# Mutating a minibinder against a bacterial GIY-YIG nuclease family protein

The surface this binder covers is mostly helical, a patch of nonpolar and aromatic side chains bordered by charged and polar ones. It belongs to a bacterial GIY-YIG nuclease family protein, and the 68-residue minibinder lays two helices across it.

Target sequence: MYIWVNMDKFEKEARKIISEISEVLGKEILSTSYRFEFLGIPHSAPKSLDNGKMAIYIFKYKDTYLKIGKVGAKSKARYTSQHYSPKSSISNLAKSILKDEVFSISHSITKENVGQWIKDNCQRINILIDEELGRLALSLIEAALHYKYNPKYEG

Starting binder: MKRVSAESRARGRAISNRVFAVLEASGRRASERRIRLLILLAQLSRAIDDGDQAEFDRLYRALEEELR

Here is the predicted structure of the unmutated complex.
């Protein structure tokens, strides 16, 4: 029940944001050109990003948005595995959590467990968007979500 | 891999939030300005994605002027 209400609230708010961007740009963004995917707790990392799709991904721990990011149609690692691994050479969620010593120490998060900790404790929400909408729409939706939710980590 | 500086990435996030704050506060009277702000912001995001520091600097200045 509680999880249902939170997902419904987020989806309603995000759909309103997308509608407002469409209105400002004078470009119709059909509700059929994007969809929400809620990967509960615990969750598995997505296996792949479907052909012809872009995405926005959101990580949330309880009431705190940790990270909001975007991927184009060819950014498989950023959509699937990158954010769960502390060993990547580029900034990702796992590294951000470990760098946040107050958070990581208080939750007993280590390099060895951070990937599994994310899967076991964080909600993941994906907004799958038809590639045809273009990178302009993707970038603006992601930026608007950043403004609305002010995630803890940059990224 | 080309990247804009860490400082530039942080400034990009901050100015994006300033753009949306302006859009939220403004009515519909500044429709052309709202479009210009969003176009510039999308272009700034692309410069960040492409690692194009010179284009980032140009677009950041353009956004600052438009937000004035």
């Amino acid at each position: 029940m509680y999880i249902w209400v939170n997902m419904d609230k987020f989806e309603k708010e995000a759909r309103k944001i997308i509608s407002e961007i469409s209105e400002v740009l004078g470009k119709e963004i059909l509700s059929t050109s994007y969809r929400f995917e809620f990967l509960g707790i615990p969750h598995s990392a997505p296996k792949s990003l479907d052909n012809g799709k872009m995405a926005i991904y959101i990580f949330k721990y309880k009431d705190t948005y940790l990270k909001i990011g975007k991927v184009g149609a060819k950014s498989k690692a950023r959509y699937t595995s990158q954010h769960y691994s502390p060993k990547s050479s580029i900034s990702n969620l796992a590294k951000s959590i470990l760098k946040d010593e107050v958070f990581s120490i208080s939750h007993s998060i280590t390099k060895e467990n951070v990937g599994q900790w994310i899967k076991d404790n964080c909600q993941r929400i994906n907004i799958l968007i038809d590639e045809e909408l273009g990178r302009l729409a993707l970038s603006l939706i992601e930026a608007a979500l950043h403004y609305k939710y002010n995630p803890k980590y940059e990224g | 891999m080309k990247r804009v500086s860490a400082e530039s990435r942080a400034r990009g996030r901050a100015i994006s939030n300033r753009v949306f704050a302006v859009l939220e506060a403004s009515g519909r009277r500044a429709s052309e300005r709202r479009i210009r702000l969003l176009i510039l912001l999308a272009q700034l995001s692309r410069a960040i994605d492409d690692g194009d520091q010179a284009e980032f600097d140009r677009l950041y200045r353009a956004l600052e002027e438009e937000l004035r």

All structures and binding effects here are computed rather than measured, so they may be mistaken. Each mutant is made from the best design so far and compared with it. Residues belong to the binder unless they are identified as the target's.

## Asp49→Thr

Asp49, in helix 2, forms salt bridges with the target's Lys70 and Arg135. With threonine here, the predicted result is a loss of binding relative to the starting design. The mutant cannot be placed reliably on the target, perhaps because a neutral side chain cannot pair with those positive charges.

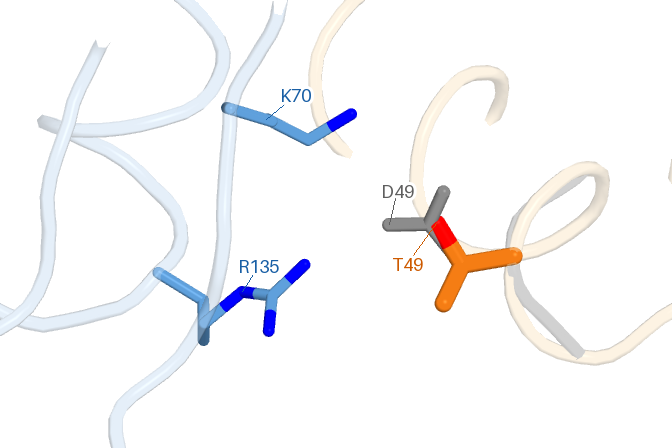
Asp49→Thr laid onto the earlier pose, with the old side chain gray, the new one orange, and target Lys70 and Arg135 blue. Only one of the repeated predictions is pictured each time, with dashes for its possible hydrogen bonds; a bond that most other predictions lack is treated as absent in the text.

## Ala42→Gly

Ala42, in helix 2, rests against the target's Leu136. In the modelled complex, glycine is an affinity-enhancing change, and it is carried forward. Gly42 only grazes target Leu136 and Leu140. Removing the methyl group may let the helix settle more comfortably, though the contacts do not establish this.

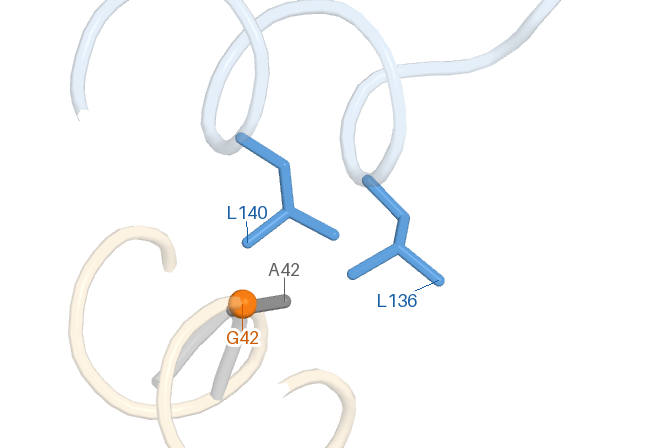
Ala42→Gly beside target Leu136 and Leu140.

## Arg13→Thr

Arg13, in helix 1, hydrogen-bonds to target His146, lies against that residue and target Glu154, and forms a salt bridge with target Glu142. If threonine replaces it, the target is expected to find the binder a looser partner. Thr13 makes no lasting contact and the pose changes, probably because threonine lacks arginine's reach and charge.

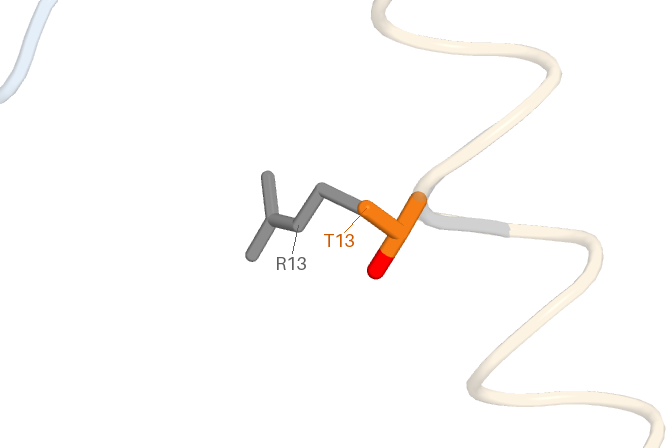
Arg13→Thr, with the old binder laid onto the new pose.

## Asn17→Asp

Asn17, in helix 1, leans on the target's Tyr147. In the prediction, the aspartate mutant looks like a far worse binder than the best design so far. No dependable binding arrangement emerges. The two side chains are nearly the same shape, which suggests that a negative charge is poorly tolerated beside this aromatic ring.

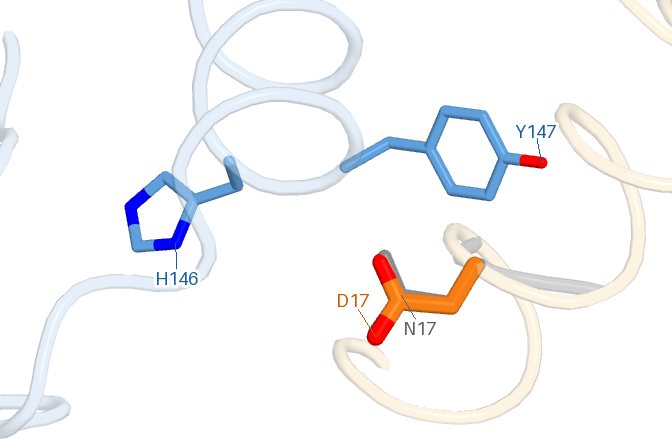
Asn17→Asp laid onto the earlier pose, with target His146 and Tyr147.

## Arg13→Asn

Arg13, with its contacts to the target's Glu142, His146 and Glu154, now becomes asparagine. The computed result is a loss of binding. As with threonine, the pose shifts and the new residue has no steady partner, so a short polar group seems no substitute for a long cationic one. Arg13 stays.

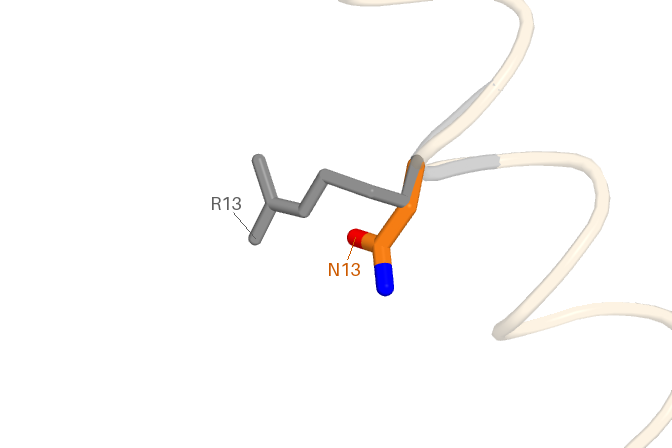
Arg13→Asn, with the old binder superimposed on the new pose.

## Asp50→Ile

Asp50, in helix 2, forms a salt bridge with the target's Arg135. Isoleucine is predicted to be an affinity-reducing change. Ile50 finds no consistent contact, and the binder sits differently. A branched, greasy side chain may be a poor fit for this charged edge.

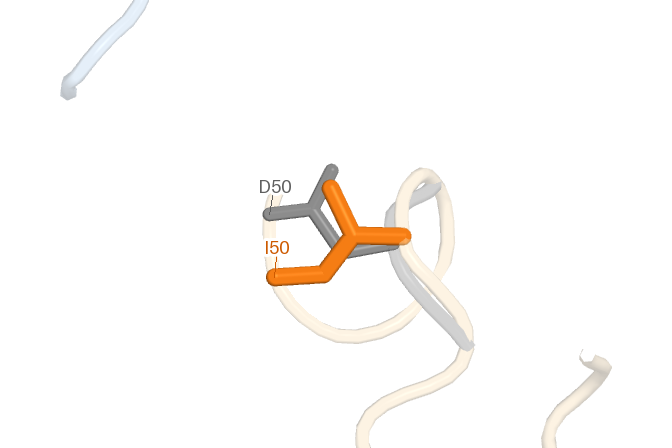
Asp50→Ile, with the old binder laid onto the new pose.

## Arg46→Asn

Arg46, in helix 2, lies against the target's Arg135. With asparagine engineered in, the target is predicted to find the binder a far tighter partner, and the mutation is kept alongside Gly42.

Asn46 still touches target Arg135, adds a backbone hydrogen bond with it, and hydrogen-bonds to target Ser139. Elsewhere, Leu41 loses its packing with target Leu140, and Asp49 its salt bridge with target Arg135. Trading two adjacent positive charges for hydrogen bonds plausibly helps in this particular design.

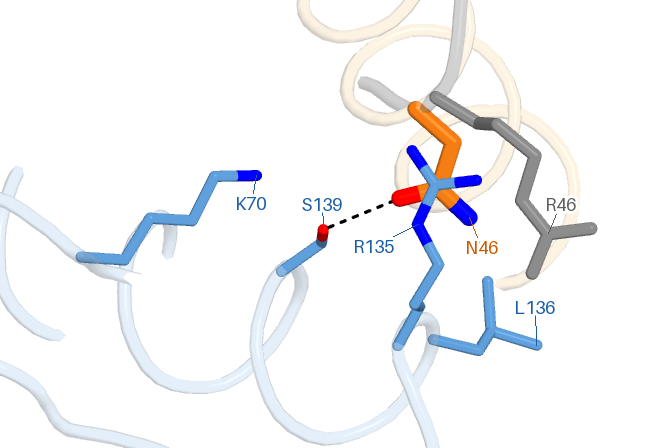
Arg46→Asn among target Lys70, Arg135, Leu136 and Ser139.

## Ser45→Gln

Ser45, in helix 2, hydrogen-bonds to the target's Lys70 and Ser139. As modelled, the glutamine mutant looks like neither a better nor a worse binder, so serine stays. Gln45 gives up those bonds but rests against target Ser139, while Leu41 regains target Leu140. The changes may offset each other.

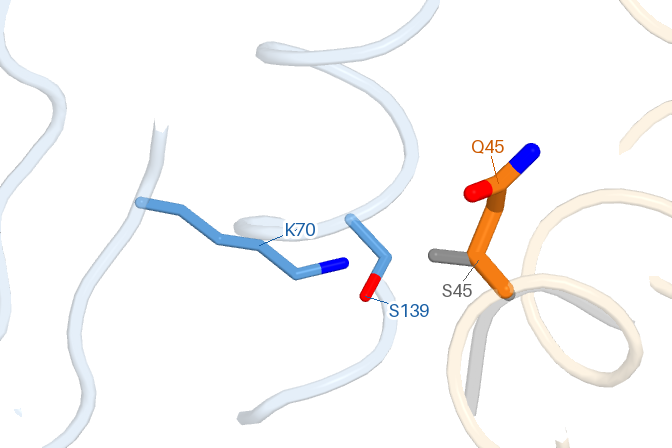
Ser45→Gln with target Lys70 and Ser139.

## Phe20→Trp

Phe20, in helix 1, sits on the target's Ala143, Ala144 and Tyr147. For tryptophan, the predicted result is a loss relative to the best design so far. Trp20 keeps those contacts and reaches target Ile21, but Arg13 loses its packing and salt bridge with target Glu154. The larger ring may nudge helix 1 out of place.

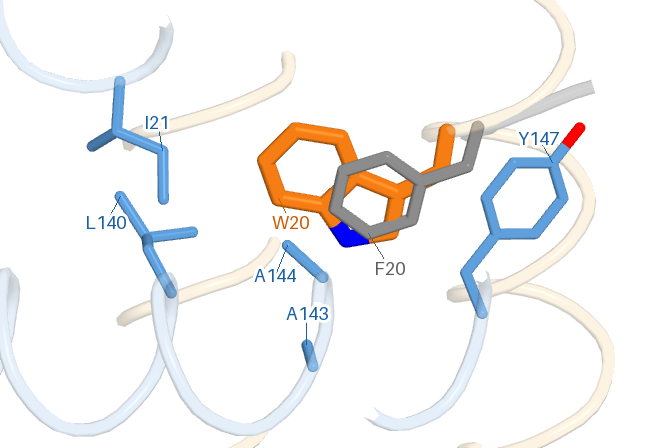
Phe20→Trp with target Ile21, Leu140, Ala143, Ala144 and Tyr147.

## Leu41→Ile

Leu41, in helix 2, only brushes the target's Leu140 and Ala143. Isoleucine is computed to be affinity-neutral and is not adopted. Ile41 sits more firmly against target Leu140, but these similar nonpolar side chains apparently serve equally well.

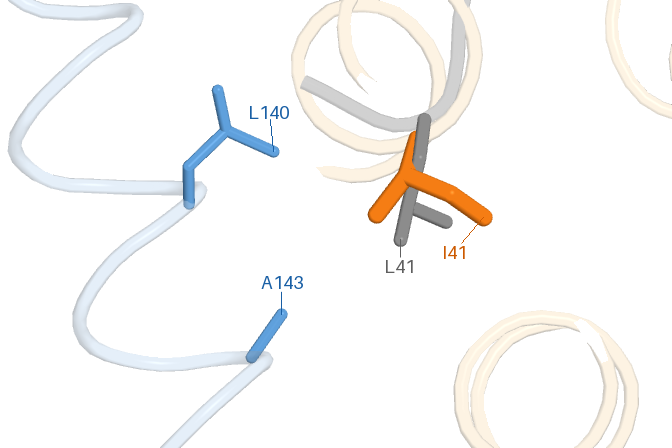
Leu41→Ile beside target Leu140 and Ala143.

## Arg28→Phe

Arg28, in the loop between the two helices, forms a salt bridge with the target's Glu20. If phenylalanine takes its place, the target is expected to find the binder a tighter partner. The mutation joins Gly42 and Asn46.

Phe28 lies against target Glu20 and Val24, and Ala30 and Ile35 also close onto that valine. Arg9 takes over from Arg13 in the salt bridge with target Glu154, while Ala21 loses contact with target Tyr147. The gain probably comes from the nonpolar cluster around the valine.

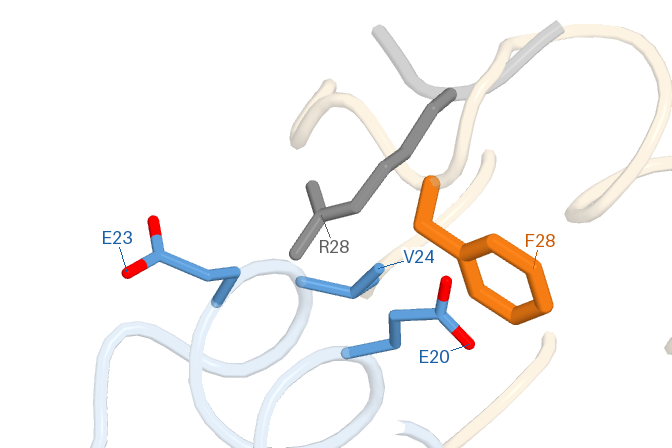
Arg28→Phe with target Glu20, Glu23 and Val24.

## Arg34→Lys

Arg34, in helix 2, makes only glancing contact with the target's Val24. The lysine mutant looks no better or worse in predicted binding and is set aside. Lys34 is just as peripheral, which may explain the tie. Met1 and Ala21 gain contacts with target Ile90 and Tyr147 respectively, while Ile35 loses target Val24.

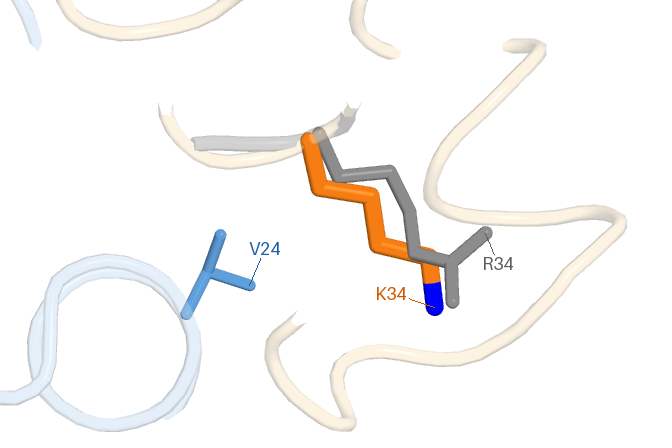
Arg34→Lys near target Val24.

## Arg34→Glu

Glutamate reverses the charge of Arg34, at the fringe of the target's Val24. The computed result is parity with the best design so far, and arginine stays. Glu34 also just skims the valine, and Met1 and Ala21 gain the same contacts as with lysine. Charge seems to matter little here.

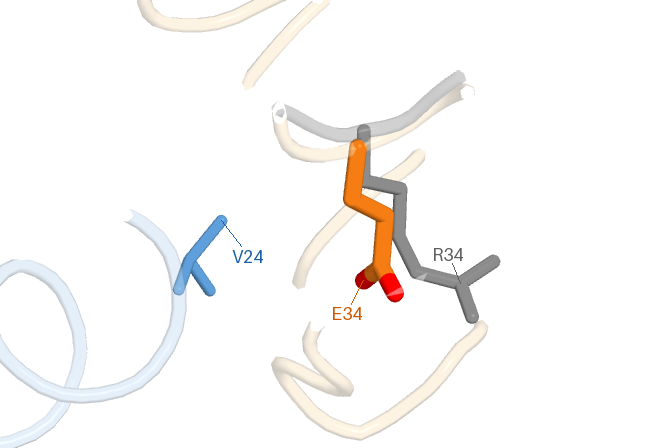
Arg34→Glu near target Val24.

## Phe20→His

Histidine replaces the Phe20 ring that covers the target's Ala143, Ala144 and Tyr147. In the modelled complex, this is a strongly affinity-reducing change. His20 touches the same residues, but other contacts rearrange: Arg13, Ala21 and Ser45 gain interactions, while Arg9, Glu24 and Phe28 lose some. A smaller, more polar ring probably suits this nonpolar patch poorly. Together with tryptophan, it suggests that both size and polarity matter.

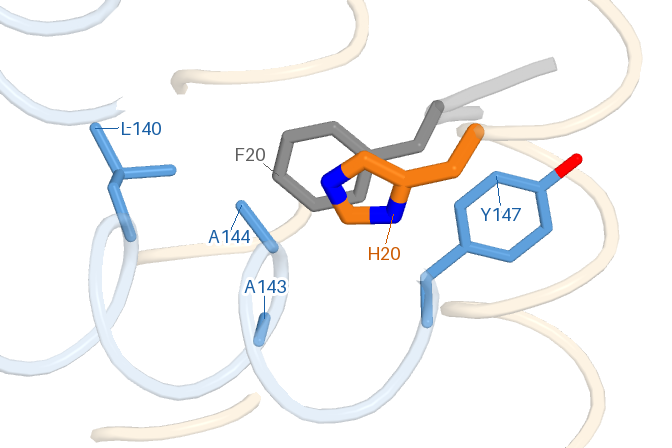
Phe20→His with target Leu140, Ala143, Ala144 and Tyr147.

## Arg3→Thr

Arg3, in the N-terminal loop, scarcely reaches the target's Ser91. With threonine here, the target is predicted to find the binder an unchanged partner, and the mutation is not kept. Thr3 has no stable contact, but there was probably little to lose.

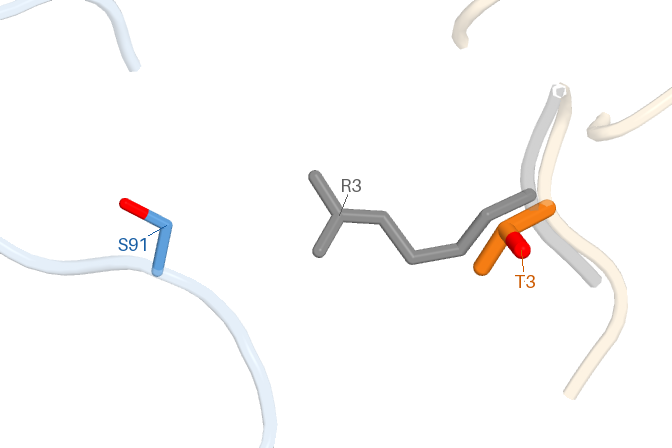
Arg3→Thr near target Ser91.

## Asn46→Arg

This mutation restores the starting residue in place of Asn46, which hydrogen-bonds with the target's Arg135 and Ser139. In the prediction, the mutant looks like neither a better nor a worse binder, so Asn46 stays.

Arg46 makes no steady contact. However, Ser45 bonds to target Ser139, Asp49 replaces Asp50 as the partner of target Arg135, and Ala21 meets target Tyr147. These neighbors may compensate. Asparagine's large earlier advantage seems to depend on the surrounding design, which now includes Phe28.

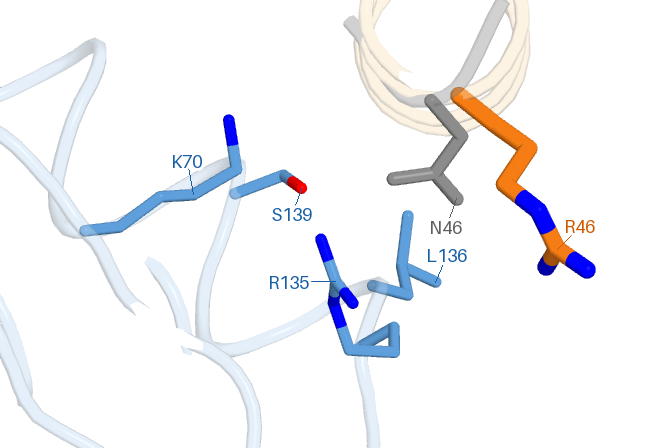
Asn46→Arg among target Lys70, Arg135, Leu136 and Ser139.

## Asp50→Asn

Asparagine removes the charge with which Asp50 pairs to the target's Arg135. Predicted binding is on a par with the best design so far, and aspartate is retained. Asn50 has no lasting contact and Asn46 loses its backbone hydrogen bond, but Asp49 picks up the salt bridge. Isoleucine also broke the Asp50 bridge, so its poorer showing may reflect its nonpolar shape or the earlier design it was tried in.

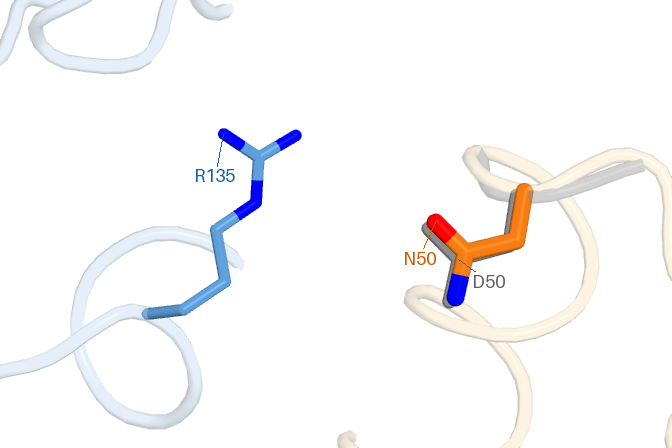
Asp50→Asn beside target Arg135.

## Gln43→Phe

Gln43, in helix 2, lightly touches the target's Leu136. Phenylalanine is modelled as an affinity-neutral change and is not carried forward. Phe43 does settle against that leucine, but the contact may be too peripheral to matter.

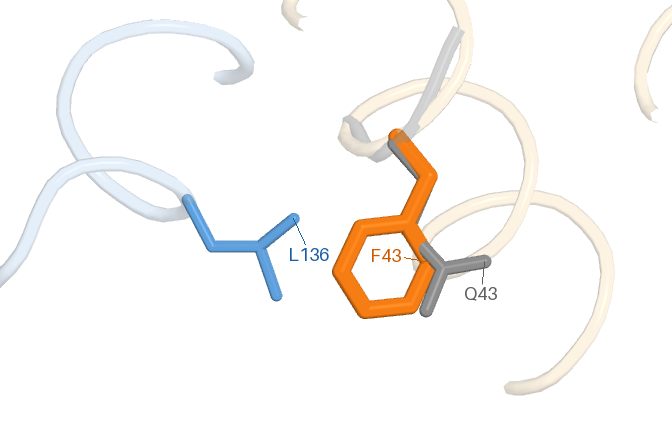
Gln43→Phe beside target Leu136.

## Gln43→Ile

Gln43, still just within reach of the target's Leu136, now becomes isoleucine. The target is expected to find this mutant an unchanged partner, and glutamine stays. Ile43 only grazes the leucine, again suggesting that nonpolar character adds little here.

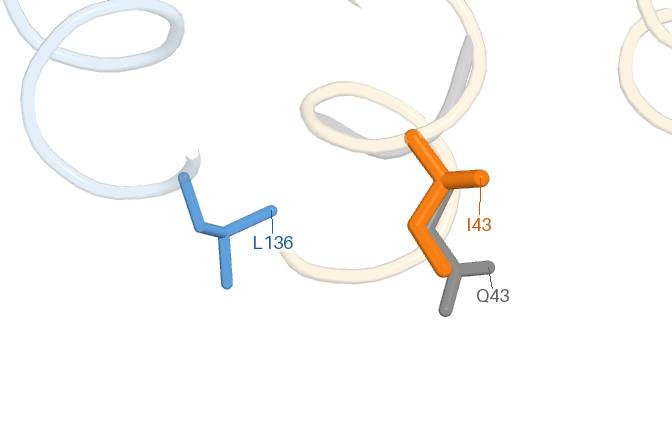
Gln43→Ile beside target Leu136.

## The final design

The best design overall carries Arg28→Phe, Ala42→Gly and Arg46→Asn. It is predicted to bind far better than the start, and its interface is modelled with confidence.

Final binder: MKRVSAESRARGRAISNRVFAVLEASGFRASERRIRLLILLGQLSNAIDDGDQAEFDRLYRALEEELR

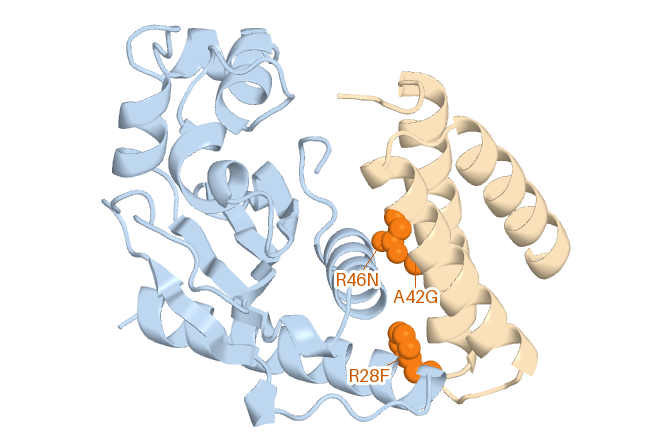
The final complex, with the target pale blue, the binder pale orange, and side chains that differ from the start as orange spheres.

## What this target wants from a binder

Along helix 1, the predictions favor phenylalanine at position 20, over the target's Ala143, Ala144 and Tyr147, with neutral Asn17 and hydrogen-bonding Glu24 beside that tyrosine. They also favor a long, positive side chain at position 13, near target His146 and its acidic neighbors, where Arg9 pairs with target Glu154.

Around the target's Val24, Leu25 and Leu140, they favor nonpolar cover. Phe28 provides it together with Ala30, Ile35 and Leu38, which are never varied, and leucine or isoleucine at position 41. Glycine is preferred to alanine at position 42.

Facing the target's Lys70, Arg135 and Ser139, the favored residues are polar or acidic: aspartate at binder position 49, asparagine at 46 (though its advantage depends on context), serine or glutamine at 45, and aspartate or asparagine at 50. Binder positions 3, 34 and 43 appear indifferent to the substitutions tried.

The predictions argue most strongly against aspartate at binder position 17 and histidine at 20. They also disfavor tryptophan at 20, short neutral residues at 13, threonine at 49 and isoleucine at 50.